# Nanobody Recognition of a Bacterial NIPSNAP Domain

The target was a bacterial NIPSNAP domain-containing protein.

Target sequence: MQRREFLASSVIGSVGTVMAISELTQAVEGSGKSKQLLELRRYQIATPEKRDRLEKFLAEVAIPVWNNLGIRPVGVFRYLEGEDPSLFVLLPHNTCETVIREMAALLSDPRAQAAGKEVLEDSFDDPTYQRVESSLLLAFDGVPQVEVPSTADSRIFQLRIYESHNLTKHVKKVEMFNTGGELAIFRRLKMNPVFFGQALIGTKLPNLTYMLGFDTIEAQKQAWAAFLKDPEWLQLRDKPEYAQTVSNITNILLRPSPVSQI

Starting nanobody, numbered sequentially rather than by an antibody scheme: QVQLQESGGGLVQPGGSLRLSCAASGSISENITLGWYRQAPGKQRELVAAIFFEGLANYADSVKGRFTISRDNAKNTVYLQMNSLKPEDTAVYYCTAKRNDSPRLYWGQGTQVTVSS

Here is the predicted structure of the unmutated complex.
């Protein structure tokens, strides 16, 4: 009886393992609706030299390590205009496991020892960056995976943060983008998504955050001019069910870093 | 760095209408929210309406359905259409601008709206 029970338990365990793996495989392959967790970081940086130092570290150490964890494509963005050398970094995670483990994986990787010392062993009185602010977002149903809408050398990106005064209105604004049809209008007018996410953790909560990509700054201006006059947008914008869903909007124009995978 | 100039105030009978305008000097960017506040005698300033670059608008409950805010980004101008005016709408109306990354509001000089029989 013990041998039969042991074999039955082993068979049940094997079936359970196979079903779990099969369910994970089907979820990824069958739906294309598996939603990423989006980590968005802002590295506050004092000088262009230190920005270049951090970008080199990203290219030689961090991005290779993150890619080996399945965190890809990694976005690295500079401000389009002005003198602020700070960087935004986008890490698309397929699981929460890599959110938890990426720092330890980075610090233990041989690349950190070989090429990372300038950043990882910088002095207290000459740090590479002043601080890092981070948010974790759940991707929208309408943009479940990061998209790369342009590879043009002149490409620019637009980061937008929509705050709401309460959770109910926040969820309503998320709905407005998805089933309400705002994303479909954006895509029709070439306001091409990179990501859209509901912020779970971070500052300025509750918020949703998204990024658009364009081949040029002129394309961005023309797309917005068309959007502001678009009859479908005007009708959607004025629906009473979406009234008062936004309390503040942050808008930042960006260009890709040379080391960006986006 | 934003200067605001209101116009269109005046005296009107209850049930009447007025349209306020506010011209902004300087660039109206996607990061600027435009709005209207009002201050009745003896009261604190209160938000009336605010509008984002893309035309999304917020209203105080007391004016919802009667007032409409709009903006013309090409003219750097914000408007307040006030319909079905009531005596309690009597106030100085201030045009405002807010940079979305800052709590600081910029204020116009104000324009008087008086609703009386």
């Amino acid at each position: 009886m013990q041998r039969r029970e042991f074999l039955a338990s082993s068979v049940i365990g094997s079936v359970g393992t196979v079903m779990a793996i099969s369910e994970l495989t089907q979820a990824v392959e069958g739906s294309g609706k598996s939603k990423q967790l989006l980590e968005l970081r802002r590295y506050q940086i004092a000088t262009p030299e230190k920005r270049d130092r951090l970008e080199k570290f990203l290219a030689e150490v961090a991005i290779p390590v993150w890619n080996n964890l399945g965190i890809r494509p990694v976005g690295v963005f500079r401000y389009l205009e002005g003198e602020d050398p700070s960087l935004f970094v986008l890490l698309p995670h397929n699981t929460c496991e890599t959110v938890i483990r990426e720092m330890a994986a980075l610090l233990s990787d041989p690349r950190a020892q070989a090429a990372g010392k300038e950043v990882l062993e910088d002095s207290f009185d000459d740090p590479t960056y002043q601080r890092v602010e981070s948010s974790l977002l759940l991707a929208f149903d309408g943009v479940p995976q990061v998209e790369v809408p342009s590879t043009a050398d002149s490409r620019i990106f637009q980061l937008r943060i929509y705050e709401s005064h309460n959770l109910t209105k926040h969820v309503k604004k998320v709905e407005m983008f998805n089933t309400g049809g705002e994303l479909a209008i954006f895509r029709r007018l070439k306001m091409n998504p990179v990501f859209f996410g509901q912020a779970l953790i971070g500052t300025k909560l509750p918020n949703l955050t998204y990024m658009l990509g364009f081949d040029t700054i002129e394309a961005q201006k023309q797309a917005w001019a068309a959007f502001l006059k678009d009859p479908e947008w005007l009708q959607l914008r004025d629906k009473p069910e979406y009234a008062q869903t936004v309390s503040n909007i942050t808008n930042i124009l960006l260009r890709p870093s040379p080391v960006s995978q986006i | 760095q934003v200067q605001l100039q209101e116009s269109g105030g005046g005296l009107v009978q209850p049930g009447g209408s007025l349209r306020l305008s506010c011209a902004a000097s300087g660039s109206i960017s996607e990061n600027i929210t435009l709005g209207w506040y009002r201050q009745a005698p003896g009261k604190q300033r209160e938000l009336v309406a605010a509008i984002f670059f893309e035309g999304l608008a917020n209203y105080a409950d007391s004016v919802k359905g009667r007032f409409t805010i709009s903006r013309d980004n090409a003219k750097n101008t914000v408007y307040l259409q006030m319909n079905s005016l009531k005596p309690e709408d009597t106030a100085v109306y201030y045009c405002t601008a807010k940079r979305n990354d800052s709590p600081r509001l910029y204020w116009g000089q104000g324009t008087q709206v008086t609703v009386s029989s």

Every structure and binding outcome described here is a prediction from a computed interface, not a measurement.

## The CDR2 loop and its neighbors

With F53L+D101G, predicted binding was improved. In CDR2, leucine rested against target L228 as phenylalanine had, while CDR3 position 101 had no stable contact before or after. The gains lay elsewhere: binder L56 reached target R237, and binder N100 packed against target N251 and hydrogen-bonded to its backbone. The loops may have settled differently, but neither mutation could be credited alone. This variant became the baseline.

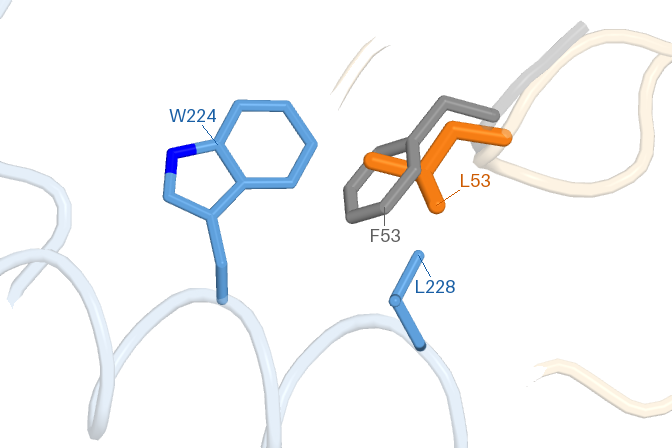
F53L is shown near target W224 and L228, with the old side chain gray, the new one orange and target residues blue. The close-ups each come from a single predicted structure, whose polar contacts are dashed; the text goes by what most predictions agree on, which may be fewer bonds.

L53N+N58S was expected to reduce affinity sharply, and the complex could not be modeled reliably. In the baseline, L53 touched target L228 and N58 hydrogen-bonded to the backbone of target V246. Asparagine is a poor partner for a hydrophobic leucine, and the shorter serine may not have reached that backbone. Both mutations were discarded.

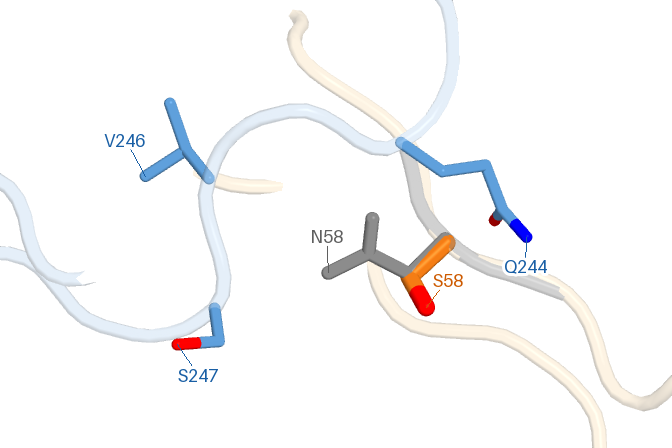
N58S is overlaid on the baseline pose near target Q244, V246 and S247.

Predicted binding also fell steeply with E54W+N58Y, which had no well-defined placement on the target. Binder E54 had formed a salt bridge with target R160, a hydrogen bond with Y162, and both packing and a backbone hydrogen bond with W233. Bulky rings probably could not reproduce the polar contacts of E54 and N58, and the baseline was retained.

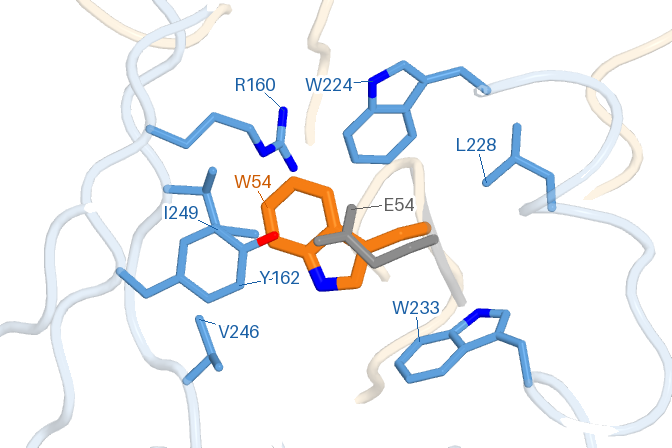
E54W is superimposed on the baseline pose among target R160, Y162, W224, L228, W233, V246 and I249.

L56Y+Y59H greatly reduced predicted binding and was dropped. Binder L56 had lain against target W233, R237 and V246. Tyrosine left R237 but added packing with Y162, K173 and I249 and hydrogen bonds to K173 and E182. Despite these and other gains, established bonds disappeared: binder H59 lacked the backbone bond to target Q244, binder E54 lost its bond to target Y162, and binder N100 its bond to target N251. The larger ring may have won its contacts by displacing its neighbors, although Y59H could also have been responsible.

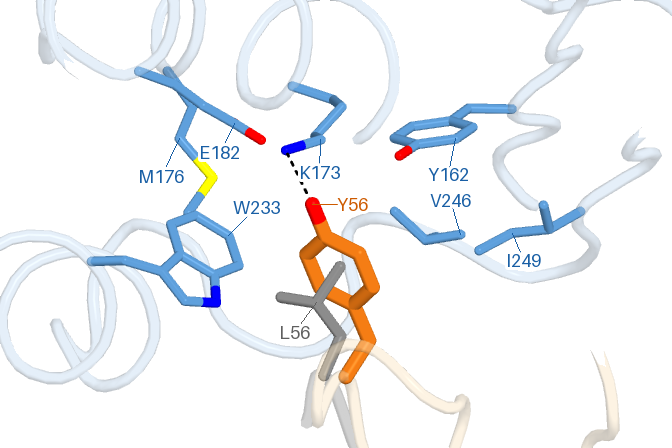
L56Y is shown with target Y162, K173, M176, E182, W233, V246 and I249.

## The flanks at positions 30 and 59

E30W+Y59W was expected to enhance affinity. In CDR1, E30 had only grazed target Q220, whereas W30 packed against target Q158, W224 and N251. In CDR2, W59 preserved the backbone hydrogen bond to target Q244, added a second bond to it, and lay against both A243 and Q244. Tryptophan's broad ring plausibly covered unused surface at each site, though their separate contributions were unresolved. The pair was carried into the new baseline.

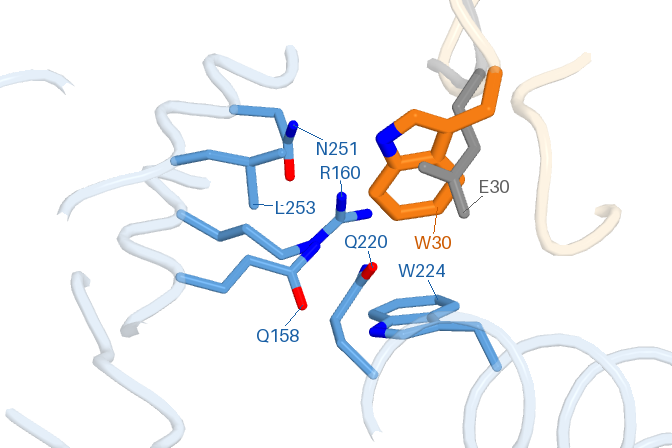
E30W is shown beside target Q158, R160, Q220, W224, N251 and L253.

## The center of CDR2

E54K alone caused a large drop in predicted binding, leaving no credible model of the complex. It put a longer, positively charged side chain where glutamate had paired with target R160 and bonded to Y162. Repulsion from the arginine was a likely cause, and lysine's ammonium group cannot accept a hydrogen bond. The baseline kept E54.

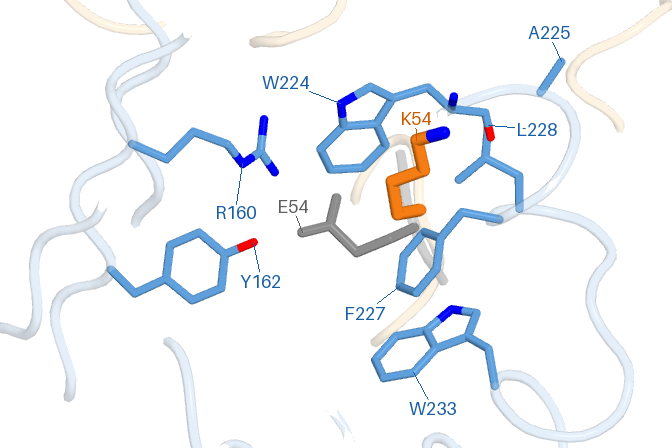
E54K is placed on the baseline pose near target R160, Y162, W224, A225, F227, L228 and W233.

For G55S+A57P, predicted binding was much reduced and the binding geometry became uncertain. Binder G55 and A57 had only brushed target R237 and Q244, respectively, so lost contacts explained little. Glycine permits backbone angles that other residues disfavor, while proline restricts them, so either mutation might have distorted the loop. Neither was kept.

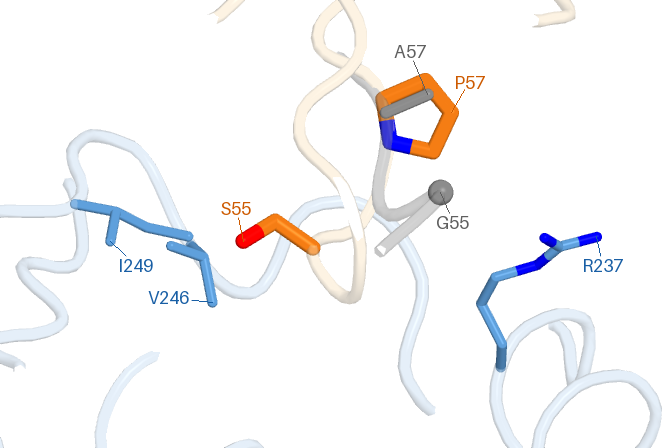
G55S+A57P is overlaid on the baseline pose with target R237, V246 and I249.

G55L+L56I was likewise expected to reduce affinity substantially, with no dependable docking arrangement. It added bulk at the glycine near target R237 and altered the leucine that lay on target W233 and V246. Isoleucine is similarly hydrophobic but branches closer to the backbone, which may have hindered that packing. The baseline stood.

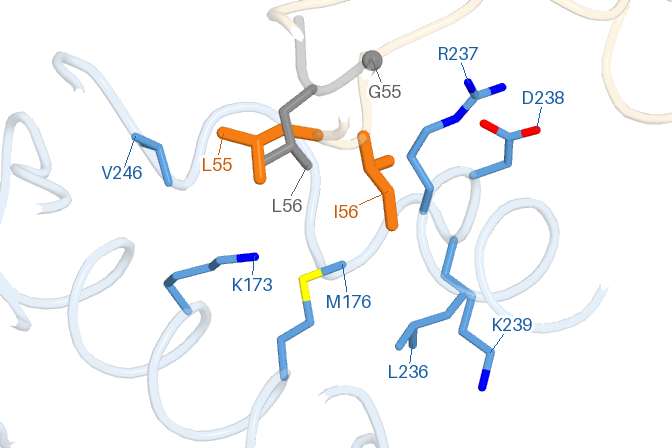
G55L+L56I is shown with target K173, M176, L236, R237, D238, K239 and V246.

G55A+N100A lowered predicted binding markedly, and its orientation on the target was unresolved. Alanine added just a methyl group at position 55, while in CDR3 it removed the amide of N100, which had rested on target N251. The variant was set aside. The results at position 55 were consistent with a need for glycine, although each replacement had been accompanied by another mutation.

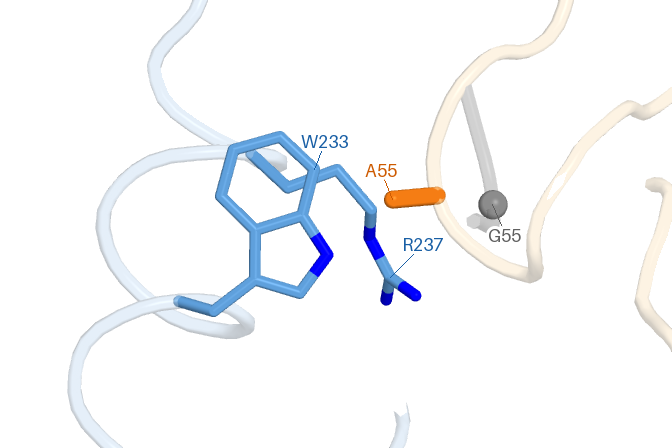
G55A is superimposed on the baseline pose near target W233 and R237.

Predicted binding was heavily reduced by L56V+N58S, for which no trustworthy complex emerged. Both side chains were shortened, putting at risk the packing of L56 on target W233 and V246 and the bond from N58 to the V246 backbone. Reach may have mattered as much as chemical class, and the baseline kept both residues.

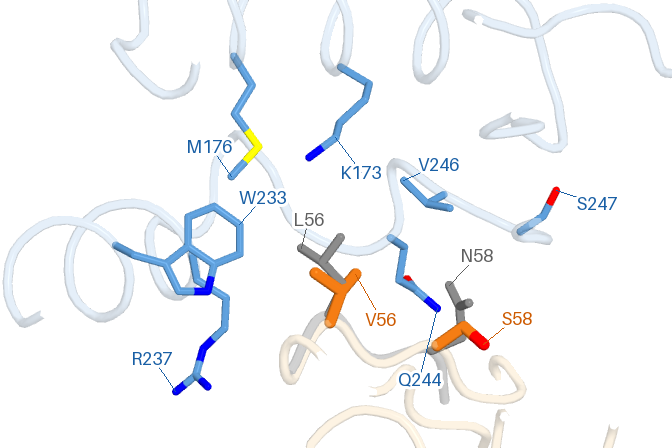
L56V+N58S is shown among target K173, M176, W233, R237, Q244, V246 and S247.

E54H+N100H produced a severe loss of predicted binding and could not be positioned with confidence. Histidine can form hydrogen bonds, but its rigid ring may have suited neither the site of E54, among target R160, Y162 and W233, nor that of N100 against target N251. Both mutations were rejected.

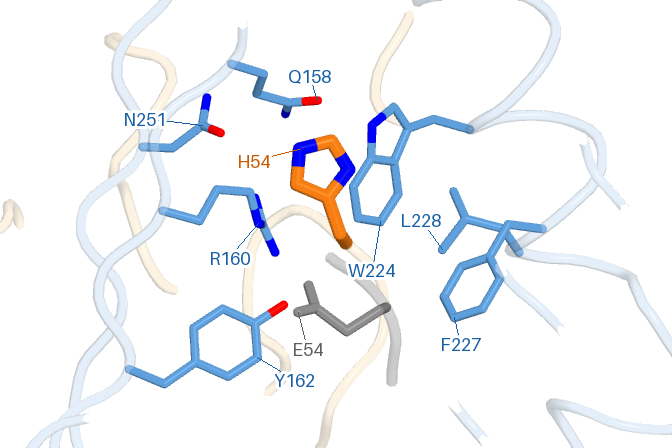
E54H is shown with target Q158, R160, Y162, W224, F227, L228 and N251.

With E54Q alone, predicted binding was improved. Glutamine gave up the salt bridge to target R160 but retained the hydrogen bond to Y162 and both interactions with W233. In CDR1, binder N31 also gained a bond to the backbone of target I249. The salt bridge was thus dispensable in the model. Glutamine keeps glutamate's shape and ability to accept hydrogen bonds, unlike the other replacements, and may cost less to bury because it is neutral. This variant became the baseline.

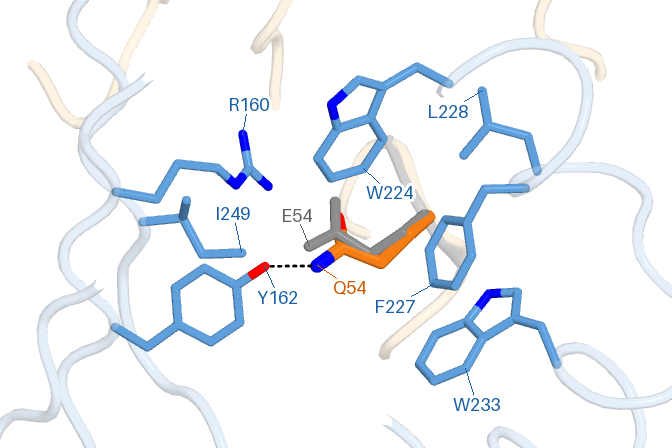
E54Q is shown among target R160, Y162, W224, F227, L228, W233 and I249.

## The target strand and adjoining surfaces

N31V+F52L was expected to reduce affinity by a wide margin. Valine lost both the bond to target I249 and the packing on target N251. In CDR2, F52 had spanned target V246, S247, N248 and I249, but leucine reached only V246 and I249. Some contacts formed elsewhere, yet binder W30, L53 and Q54 lost theirs with target W224, L228 and Y162, respectively. A weaker hold on the strand may have shifted the whole interface, and the baseline was kept.

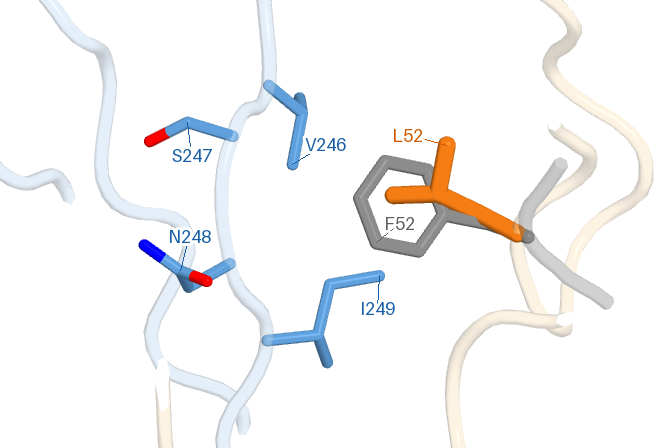
F52L is shown against target V246, S247, N248 and I249.

Predicted binding was reduced with W30I+Q54E, though less drastically. Isoleucine made no lasting contact where tryptophan had covered target W224 and N251. Glutamate restored the salt bridge to target R160, but binder N31 lost its bond to target I249, mirroring the earlier single mutation. Q54E therefore probably contributed, leaving the cost of W30I uncertain. The variant was not adopted.

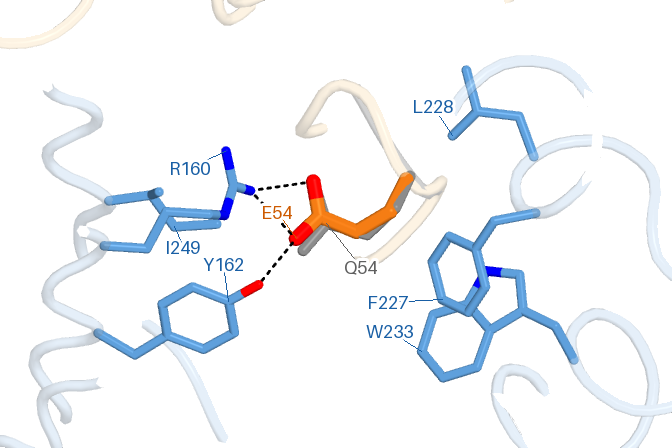
Q54E is shown with target R160, Y162, F227, L228, W233 and I249.

N58Q+W59Y brought a large reduction in predicted binding and was discarded. Q58 maintained the bond to the target V246 backbone and added packing on Q244. Y59 kept its backbone bond to target Q244 but lost tryptophan's second bond and its packing on A243 and Q244. These losses suggested a preference for tryptophan, although they did not fully explain the size of the drop, and the longer glutamine may also have contributed.

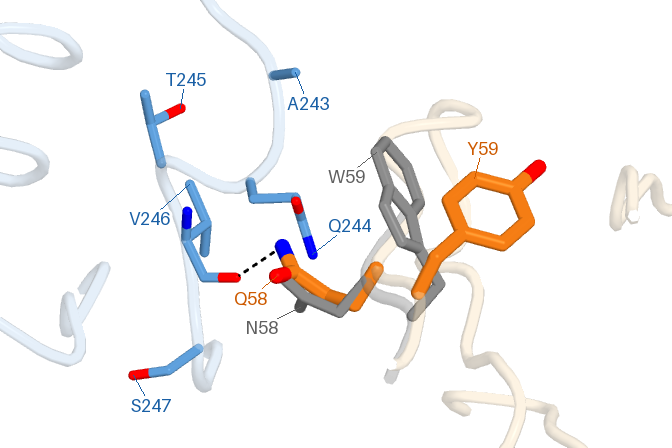
N58Q+W59Y is shown beside target A243, Q244, T245, V246 and S247.

## The interface as a whole

The best design carried E30W+F53L+E54Q+Y59W+D101G. Its interface was modeled with confidence, and its predicted binding was greatly improved over the starting nanobody.

Final sequence: QVQLQESGGGLVQPGGSLRLSCAASGSISWNITLGWYRQAPGKQRELVAAIFLQGLANWADSVKGRFTISRDNAKNTVYLQMNSLKPEDTAVYYCTAKRNGSPRLYWGQGTQVTVSS

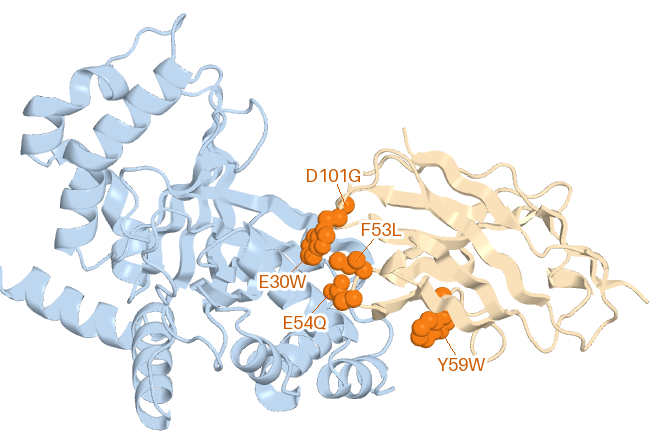
The final complex is shown with the target pale blue, the binder pale orange and the side chains that differ from the start as orange spheres.

The predictions favored a binder that gripped the target strand from S247 to N251 and the loop preceding it. Binder F52 supplied an aromatic face along the strand, while the amides of N31, N58 and N100 bonded to the target backbone at I249, V246 and N251. Binder K98 bonded to target N248, and G101 formed a backbone-to-backbone bond with target I249. Against the target's helices, the preferred residues were leucines at binder positions 53 and 56, on L228 and W233, and a neutral glutamine at 54, engaging Y162 and W233. Tryptophans at 30 and 59 covered target W224 and N251 on one flank and A243 and Q244 on the other.

The predictions disfavored lysine or rings at binder position 54, replacement of G55, proline at 57, reshaping of L56, smaller side chains at 30, 52 and 59, and changes to the three asparagines. Only position 54 was varied alone, so the other preferences rested on paired mutations. Overall, the models favored adding packing at the flanks while preserving the shape and hydrogen bonds of central CDR2.